The target is a fatty acid-binding protein-like protein from Comatulida.

Target sequence: MAKVNLSGRYVLDKSENFEAFLKALNVGIIHRKMAGKVTPTVEIEQNGDTIVIKTSTTLKNQHQKFKIGEEFMSNITWGERDSRVRAYWEGERLVISPVEDDEDLPTITREIIDGKLVLTQQIRNVVAKRYFVSC

Starting nanobody, numbered sequentially like the target: DVQLVESGGGVVQPGGSLRLSCVASGYTFFIHVRGWYRQAPGKEREKVAHIYSNGDTYYADSAKGRFTISRDESKNTVYLQMNSLRPEDTAAYYCRAREIILGGDYWGQGTLVTVSS

This is the structural model for those sequences.
Amino acid sequence: MAKVNLSGRYVLDKSENFEAFLKALNVGIIHRKMAGKVTPTVEIEQNGDTIVIKTSTTLKNQHQKFKIGEEFMSNITWGERDSRVRAYWEGERLVISPVEDDEDLPTITREIIDGKLVLTQQIRNVVAKRYFVSC
Amino acid sequence: DVQLVESGGGVVQPGGSLRLSCVASGYTFFIHVRGWYRQAPGKEREKVAHIYSNGDTYYADSAKGRFTISRDESKNTVYLQMNSLRPEDTAAYYCRAREIILGGDYWGQGTLVTVSS
Repeated sequence: MAKVNLSGRYVLDKSENFEAFLKALNVGIIHRKMAGKVTPTVEIEQNGDTIVIKTSTTLKNQHQKFKIGEEFMSNITWGERDSRVRAYWEGERLVISPVEDDEDLPTITREIIDGKLVLTQQIRNVVAKRYFVSC
Repeated sequence: DVQLVESGGGVVQPGGSLRLSCVASGYTFFIHVRGWYRQAPGKEREKVAHIYSNGDTYYADSAKGRFTISRDESKNTVYLQMNSLRPEDTAAYYCRAREIILGGDYWGQGTLVTVSS
């Protein structure tokens, strides 16, 4: 049972510390600069415990579907390898984290703060935030 | 889109060497890691080695000390030098590239390596 509905269509407004997150993933400086200039559009469809996230850019589209509480193999957290992950609610935050205790596998969260969809990406002590506005 | 083409597979005796090549074409600008997976008959595909855009490398335990991954950026090519080959290295070897925009993967069609004993 979800305490918040993330459904909607959003476009990236700004990012904080995203290049540092990419550097922690061993991404070289040229690629970090290029990735930082991409502005994705995200569409979330939340139906009960089933969540579909569609991400669109001019270069590539992505479709992710999962159910709260179920484990699935995915690169959805951007780790160096596919990992078993689980999605769960932590208050009003949707958390997707690796099942394995591996510091090299990132965790992500999504939540609504002041009407914006805020994506937090974390690996070790590096935390990035990406702010999406409704469109 | 990105296309990956492997070459360099073949049949070798135990203890022999092979060098695999993977040439990438298309929108490779956002490829941040390239590497090799392999799949032996009846087994799941497993990781062998990766090289990241910052130059760092990773090797599976089965490859350490015997295999070396390298790249030639001017040719958009990644290599896997395989030395001291063993019968258990027999597999189809697949090139893989991951893009940084959405974290997606591209795969080649594979090249066969047979180490006959």

All structures and binding effects described here are computed, not measured in a laboratory.

## Ile100→Tyr

In the starting design, our first template, CDR3 residue Ile100 lies against the target's Leu22, Val27, Ala35 and Trp78. With tyrosine there, predicted binding deteriorates sharply. No reliable pose emerges; a large ring with a polar tip may fit this nonpolar patch poorly.

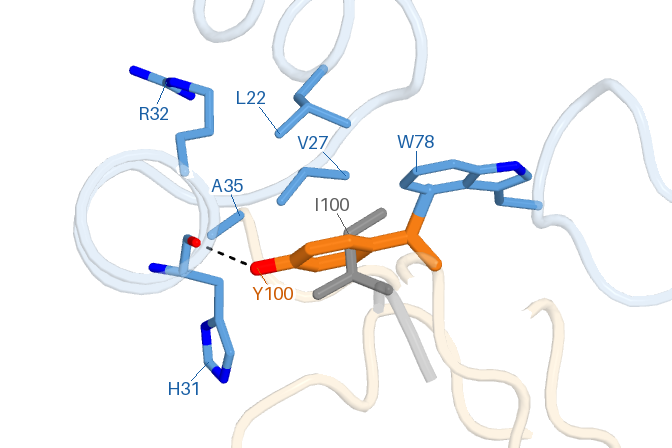
Ile100→Tyr near target Leu22, Val27, Ala35 and Trp78, with the old side chain gray, the new one orange and target residues blue. Only one of the repeated predictions is pictured each time, with dashes for its possible hydrogen bonds; the text counts only contacts that most of the models share.

## Gly104→Leu

Gly104, in CDR3, grazes the target's Lys60 and Asn75. Leucine is a predicted loss for binding. The variant's placement is uncertain, but a greasy side chain plausibly suits these polar neighbors badly.

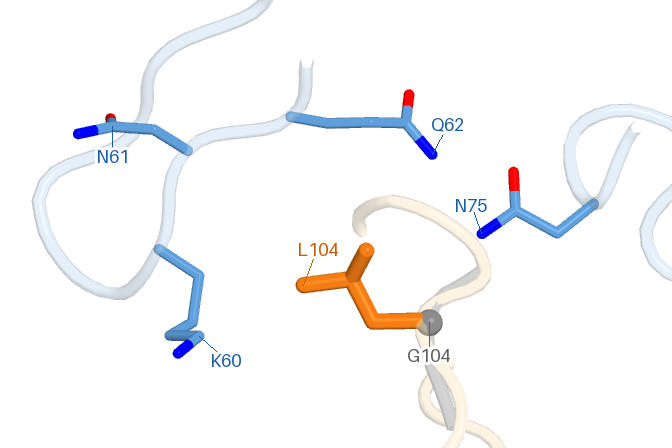
Gly104→Leu near target Lys60, Asn61, Gln62 and Asn75.

## Tyr52→Phe, Arg98→Phe, Glu99→Ala

In CDR2, Tyr52 touches the target's Asn26 and hydrogen-bonds to Glu80. In CDR3, Arg98 bonds to the target's Gly79 backbone and pairs with Asp82, while Glu99 rests on Lys60. Binding is predicted to be severely impaired, with no dependable pose. Removing three polar groups probably costs useful interactions, though the blame cannot be divided.

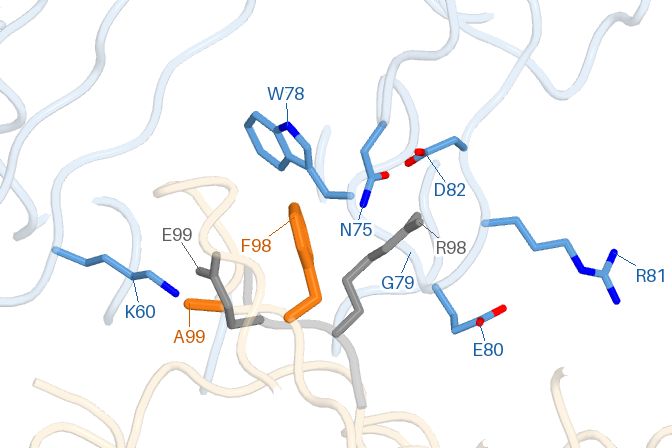
Arg98→Phe and Glu99→Ala near target Lys60, Gly79 and Asp82.

## Gly103→His

CDR3's Gly103 makes a backbone hydrogen bond to the target's Asn75. According to the prediction, the histidine variant binds better, and it becomes the template. His103 nestles against the target's Gln62, Asn75 and Trp78 and hydrogen-bonds to each. A ring that both packs and bonds seems to suit this partly polar spot, outweighing some contacts lost elsewhere.

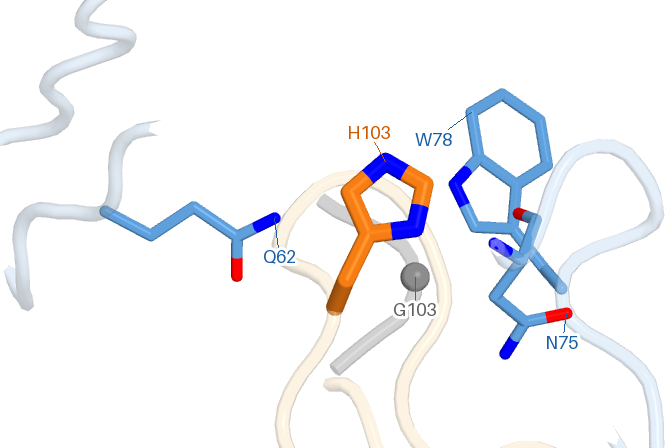
Gly103→His near target Gln62, Asn75 and Trp78.

## Arg98→Lys, Ile101→Val, Gly104→His

In the template's CDR3, Arg98 engages the target's Glu80 backbone and Asp82, Ile101 contacts Phe18 and Ala35, and Gly104 brushes Gln62. The computed verdict is a major impairment. Without a trustworthy pose, lysine's shorter reach, valine's smaller surface and histidine's bulk all remain possible causes.

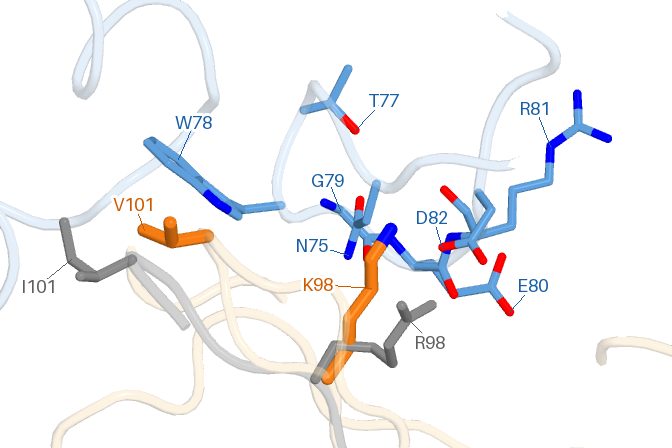
Ile101→Val and Arg98→Lys overlaid on the template's pose, near target Gly79, Glu80 and Asp82.

## Asn54→Thr

Asn54, in CDR2, lies against the target's Asn26, and their backbones share a hydrogen bond. The threonine variant is expected to associate far less readily. It finds no convincing pose; branching close to the backbone may disfavor the turn that presents this bond.

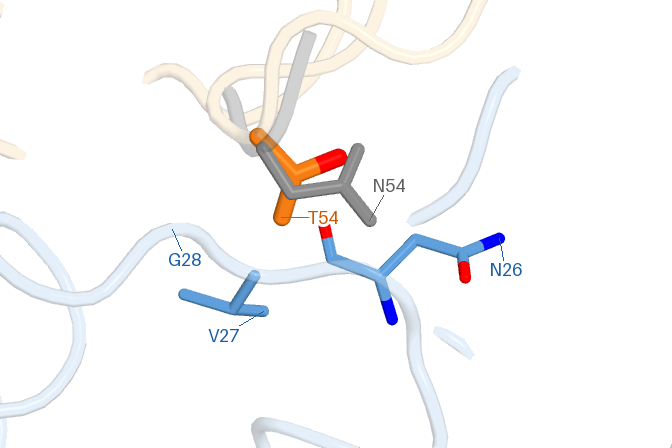
Asn54→Thr overlaid on the template's pose, near target Asn26, Val27 and Gly28.

## Arg98→Lys, Leu102→Phe

Arg98 holds the target's Glu80 and Asp82, while Leu102, also in CDR3, sits against Thr57, Lys60 and Gln62. Predicted binding falls steeply, and the pose is unresolved. Lysine keeps the charge but lacks arginine's broad hydrogen-bonding group, and phenylalanine may crowd the target's strand. Either could be responsible.

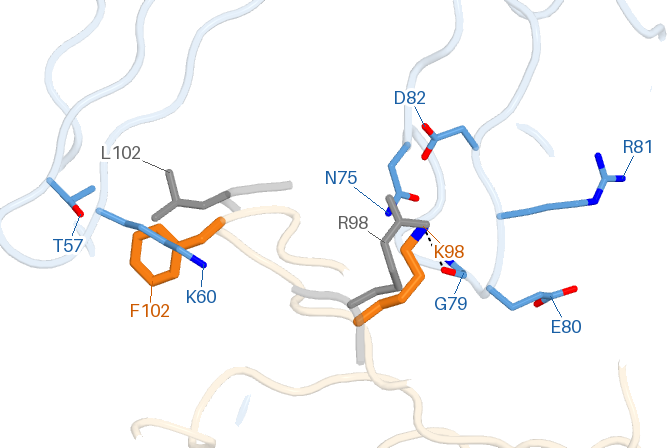
Arg98→Lys and Leu102→Phe near target Thr57, Lys60, Glu80 and Asp82.

## Arg98→Leu

Here only Arg98 changes, the residue that bonds to the target's Glu80 backbone and pairs with Asp82. Leucine is a heavy predicted loss for binding. Although no reliable pose results, this single mutation suggests that the acidic loop needs a positive, hydrogen-donating partner.

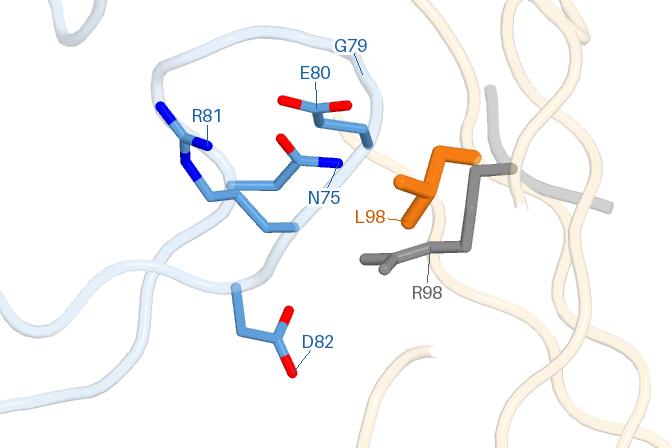
Arg98→Leu near target Gly79, Glu80 and Asp82.

## Phe29→Leu, His32→Tyr, Gly104→Asn

In CDR1, Phe29 contacts the target's Met34, and His32 touches Val27 and Trp78 and bonds to the Leu25 backbone. Gly104 only skims the target's Gln62. Modelled binding is greatly improved, and all three mutations enter the template.

Leu29 keeps the Met34 contact and makes a backbone bond to the target's His31. Tyr32 lies against the target's Val27 and His31, while Asn104 hydrogen-bonds to Gln62 and the Asn61 backbone. A better fit on both helix and strand is plausible, but no single mutation can claim the gain.

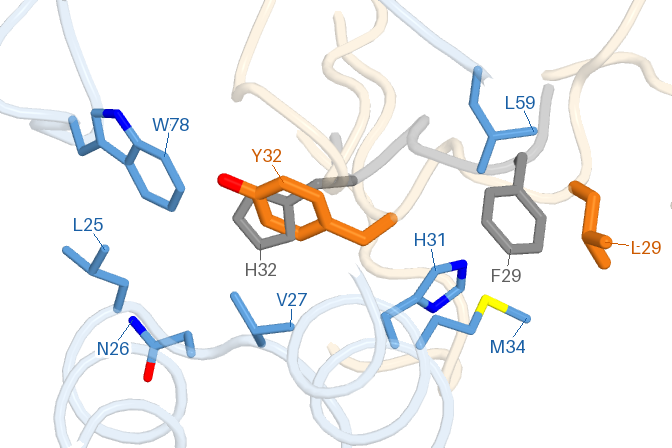
His32→Tyr and Phe29→Leu near target Val27, His31 and Met34.

## Tyr52→Arg, Arg98→Val, Asp105→Ser

Tyr52 rests on the target's Asn26, and Arg98 bonds to the Gly79 backbone. CDR3's Asp105 bonds to the target's Asn75 but sits near the like-charged Asp82. According to the prediction, this variant binds much worse.

Arg52 gains a salt bridge to the target's Glu80, but the binder's Lys47 loses its own. Ser105 keeps the Asn75 bond, whereas Val98 merely touches Gly79. Given the leucine result, losing Arg98 is a likely contributor.

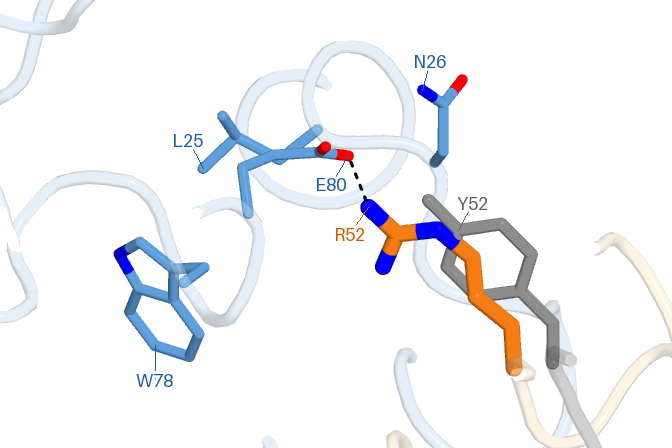
Tyr52→Arg near target Asn26 and Glu80.

## Tyr52→Asn, Ile100→Met, Leu102→Glu

Tyr52 contacts the target's Asn26, and Ile100 meets Val27 and His31. Leu102 lies across the target's Thr55, Thr57, Lys60, Asn61 and Gln62. A severe impairment is predicted, with no credible pose. Burying a charge in leucine's place could be costly, though the other mutations also reshape packing surfaces.

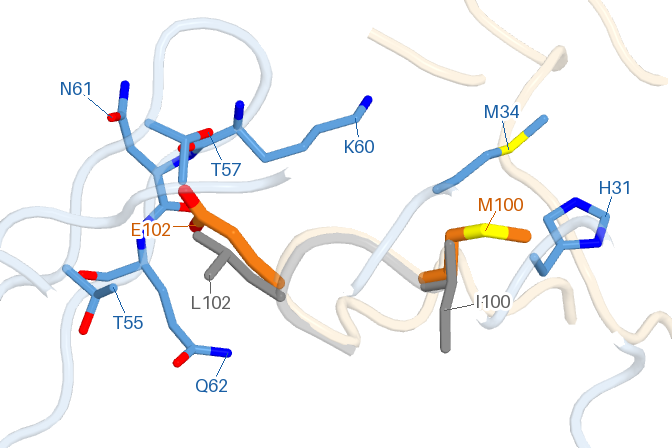
Leu102→Glu and Ile100→Met overlaid on the template's pose, near target His31, Thr57, Lys60 and Gln62.

## Ile100→Phe

Ile100 sits against the target's Val27 and His31. In the model, the phenylalanine variant associates much less readily. The ring keeps both contacts and reaches Trp78, but the binder's Leu29 and Ile31 lose their backbone bonds to the target's His31. As tyrosine also fares badly, aromatic bulk seems to be the problem, here perhaps displacing CDR1.

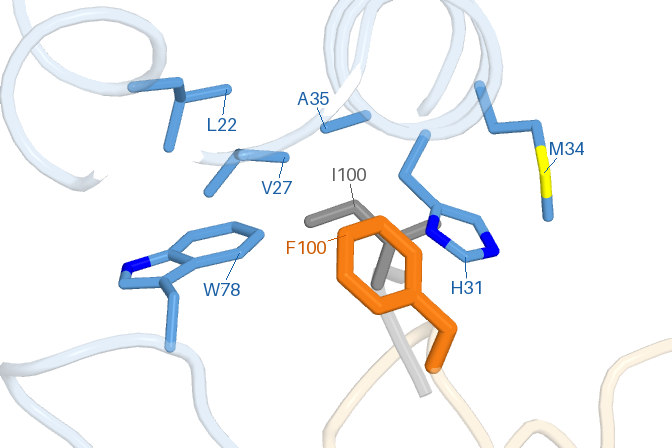
Ile100→Phe near target Val27, His31 and Trp78.

## Tyr58→Asn, Asp105→Ser

Tyr58, in CDR2, has no consistent target contact; Asp105 bonds to the target's Asn75, close to Asp82. Predicted binding improves, and both mutations join the template.

Asn58 and Ser105 only graze the target's Glu80 and Asn75, respectively, while the binder's Asn54 and Asp56 gain hydrogen bonds to Asn26. Relief of charge repulsion may help, although neither mutation is tested alone.

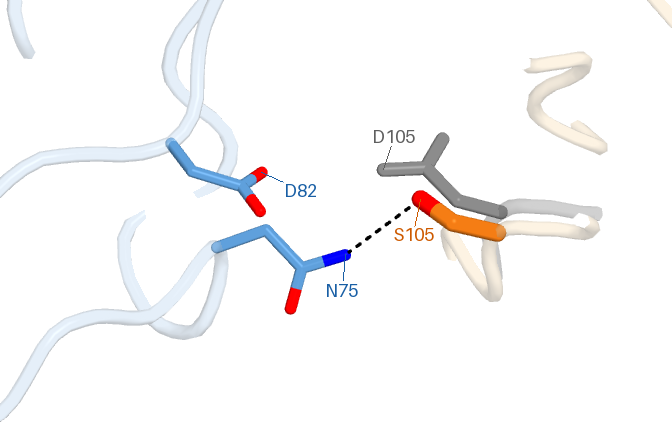
Asp105→Ser near target Asn75 and Asp82.

## Tyr106→Asn

Tyr106, at the end of CDR3, hydrogen-bonds to the target's Lys60. Asparagine makes little difference to predicted binding, and the template keeps tyrosine. Asn106 has no lasting contact, and the binder's Asp1 loses its salt bridge to Lys60, suggesting that these interactions contribute little.

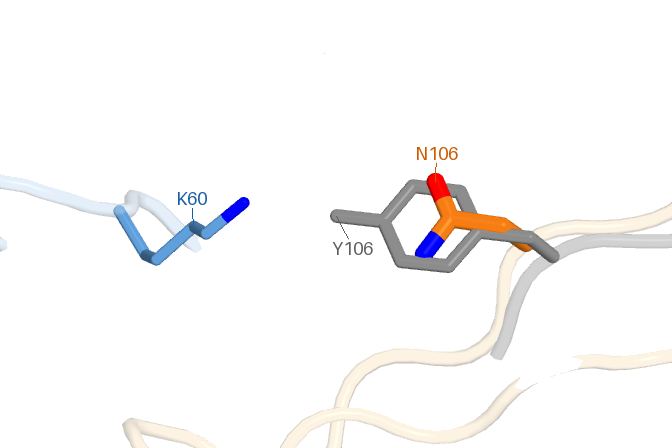
Tyr106→Asn near target Lys60.

## Arg96→His, Asn104→Tyr

At the base of CDR3, Arg96 lightly touches the target's Glu80 and Asp82. Asn104 bonds to the target's Asn61 backbone and Gln62. Computed binding is impaired.

His96 makes no stable contact, and Tyr104 trades asparagine's hydrogen bonds for packing on the target's Lys60. CDR2 also loses bonds to the target's Asn26 and His31. These losses, or less positive charge beside the acidic loop, could explain the decline.

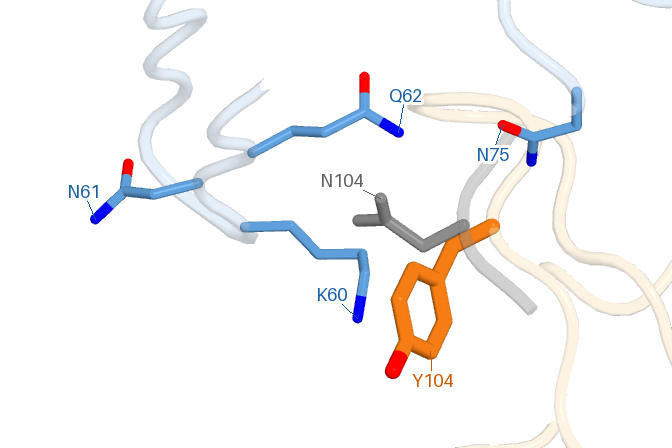
Asn104→Tyr near target Lys60, Asn61 and Gln62.

## Ile31→Leu

The binder's Ile31, in CDR1, makes a backbone hydrogen bond to the target's His31. According to the prediction, the leucine variant binds far worse, and its pose is uncertain. The contacts do not explain this, since leucine offers the same backbone; isoleucine may help shape the loop.

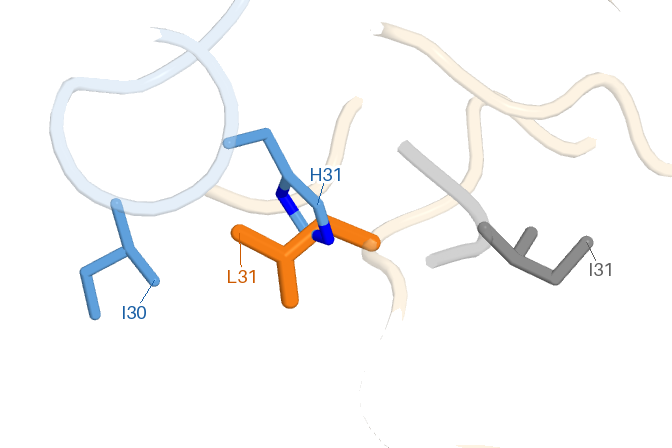
Ile31→Leu overlaid on the template's pose, near target Ile30 and His31.

## What the target favors

The best design carries Phe29→Leu, His32→Tyr, Tyr58→Asn, Gly103→His, Gly104→Asn and Asp105→Ser. It has a confidently modelled interface and is predicted to bind far better than the starting nanobody.

Final sequence: DVQLVESGGGVVQPGGSLRLSCVASGYTLFIYVRGWYRQAPGKEREKVAHIYSNGDTNYADSAKGRFTISRDESKNTVYLQMNSLRPEDTAAYYCRAREIILHNSYWGQGTLVTVSS

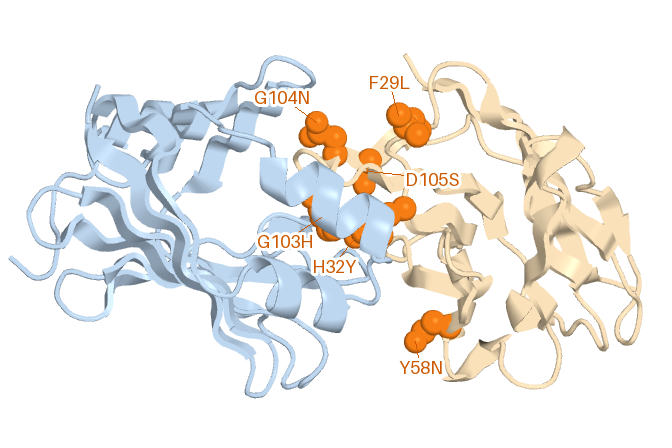
The final complex, with the target pale blue, the binder pale orange and side chains that differ from the start as orange spheres.

The predictions favor a CDR3 with an aliphatic center and polar flanks. Ile100 meets the target's Val27 and His31, Ile101 meets Val38 and Leu59, and Leu102 spans the strands around Thr55 and Gln62. On one side, Arg98 serves the target's acidic Gly79–Asp82 loop. On the other, His103 packs against the target's Trp78, and Asn104 hydrogen-bonds to Asn61 and Gln62. Neutral Ser105 may spare a repulsion from the target's Asp82, while position 106 appears tolerant.

In CDR1, the favored set is Leu29, Phe30, Ile31 and Tyr32, supplying nonpolar packing and backbone bonds around the target's His31 and Met34. CDR2 offers polar Asn54 and Asp56 to the target's Asn26. The predictions argue against replacing Arg98, aromatic rings at 100, leucine at 104 or 31, and threonine at 54.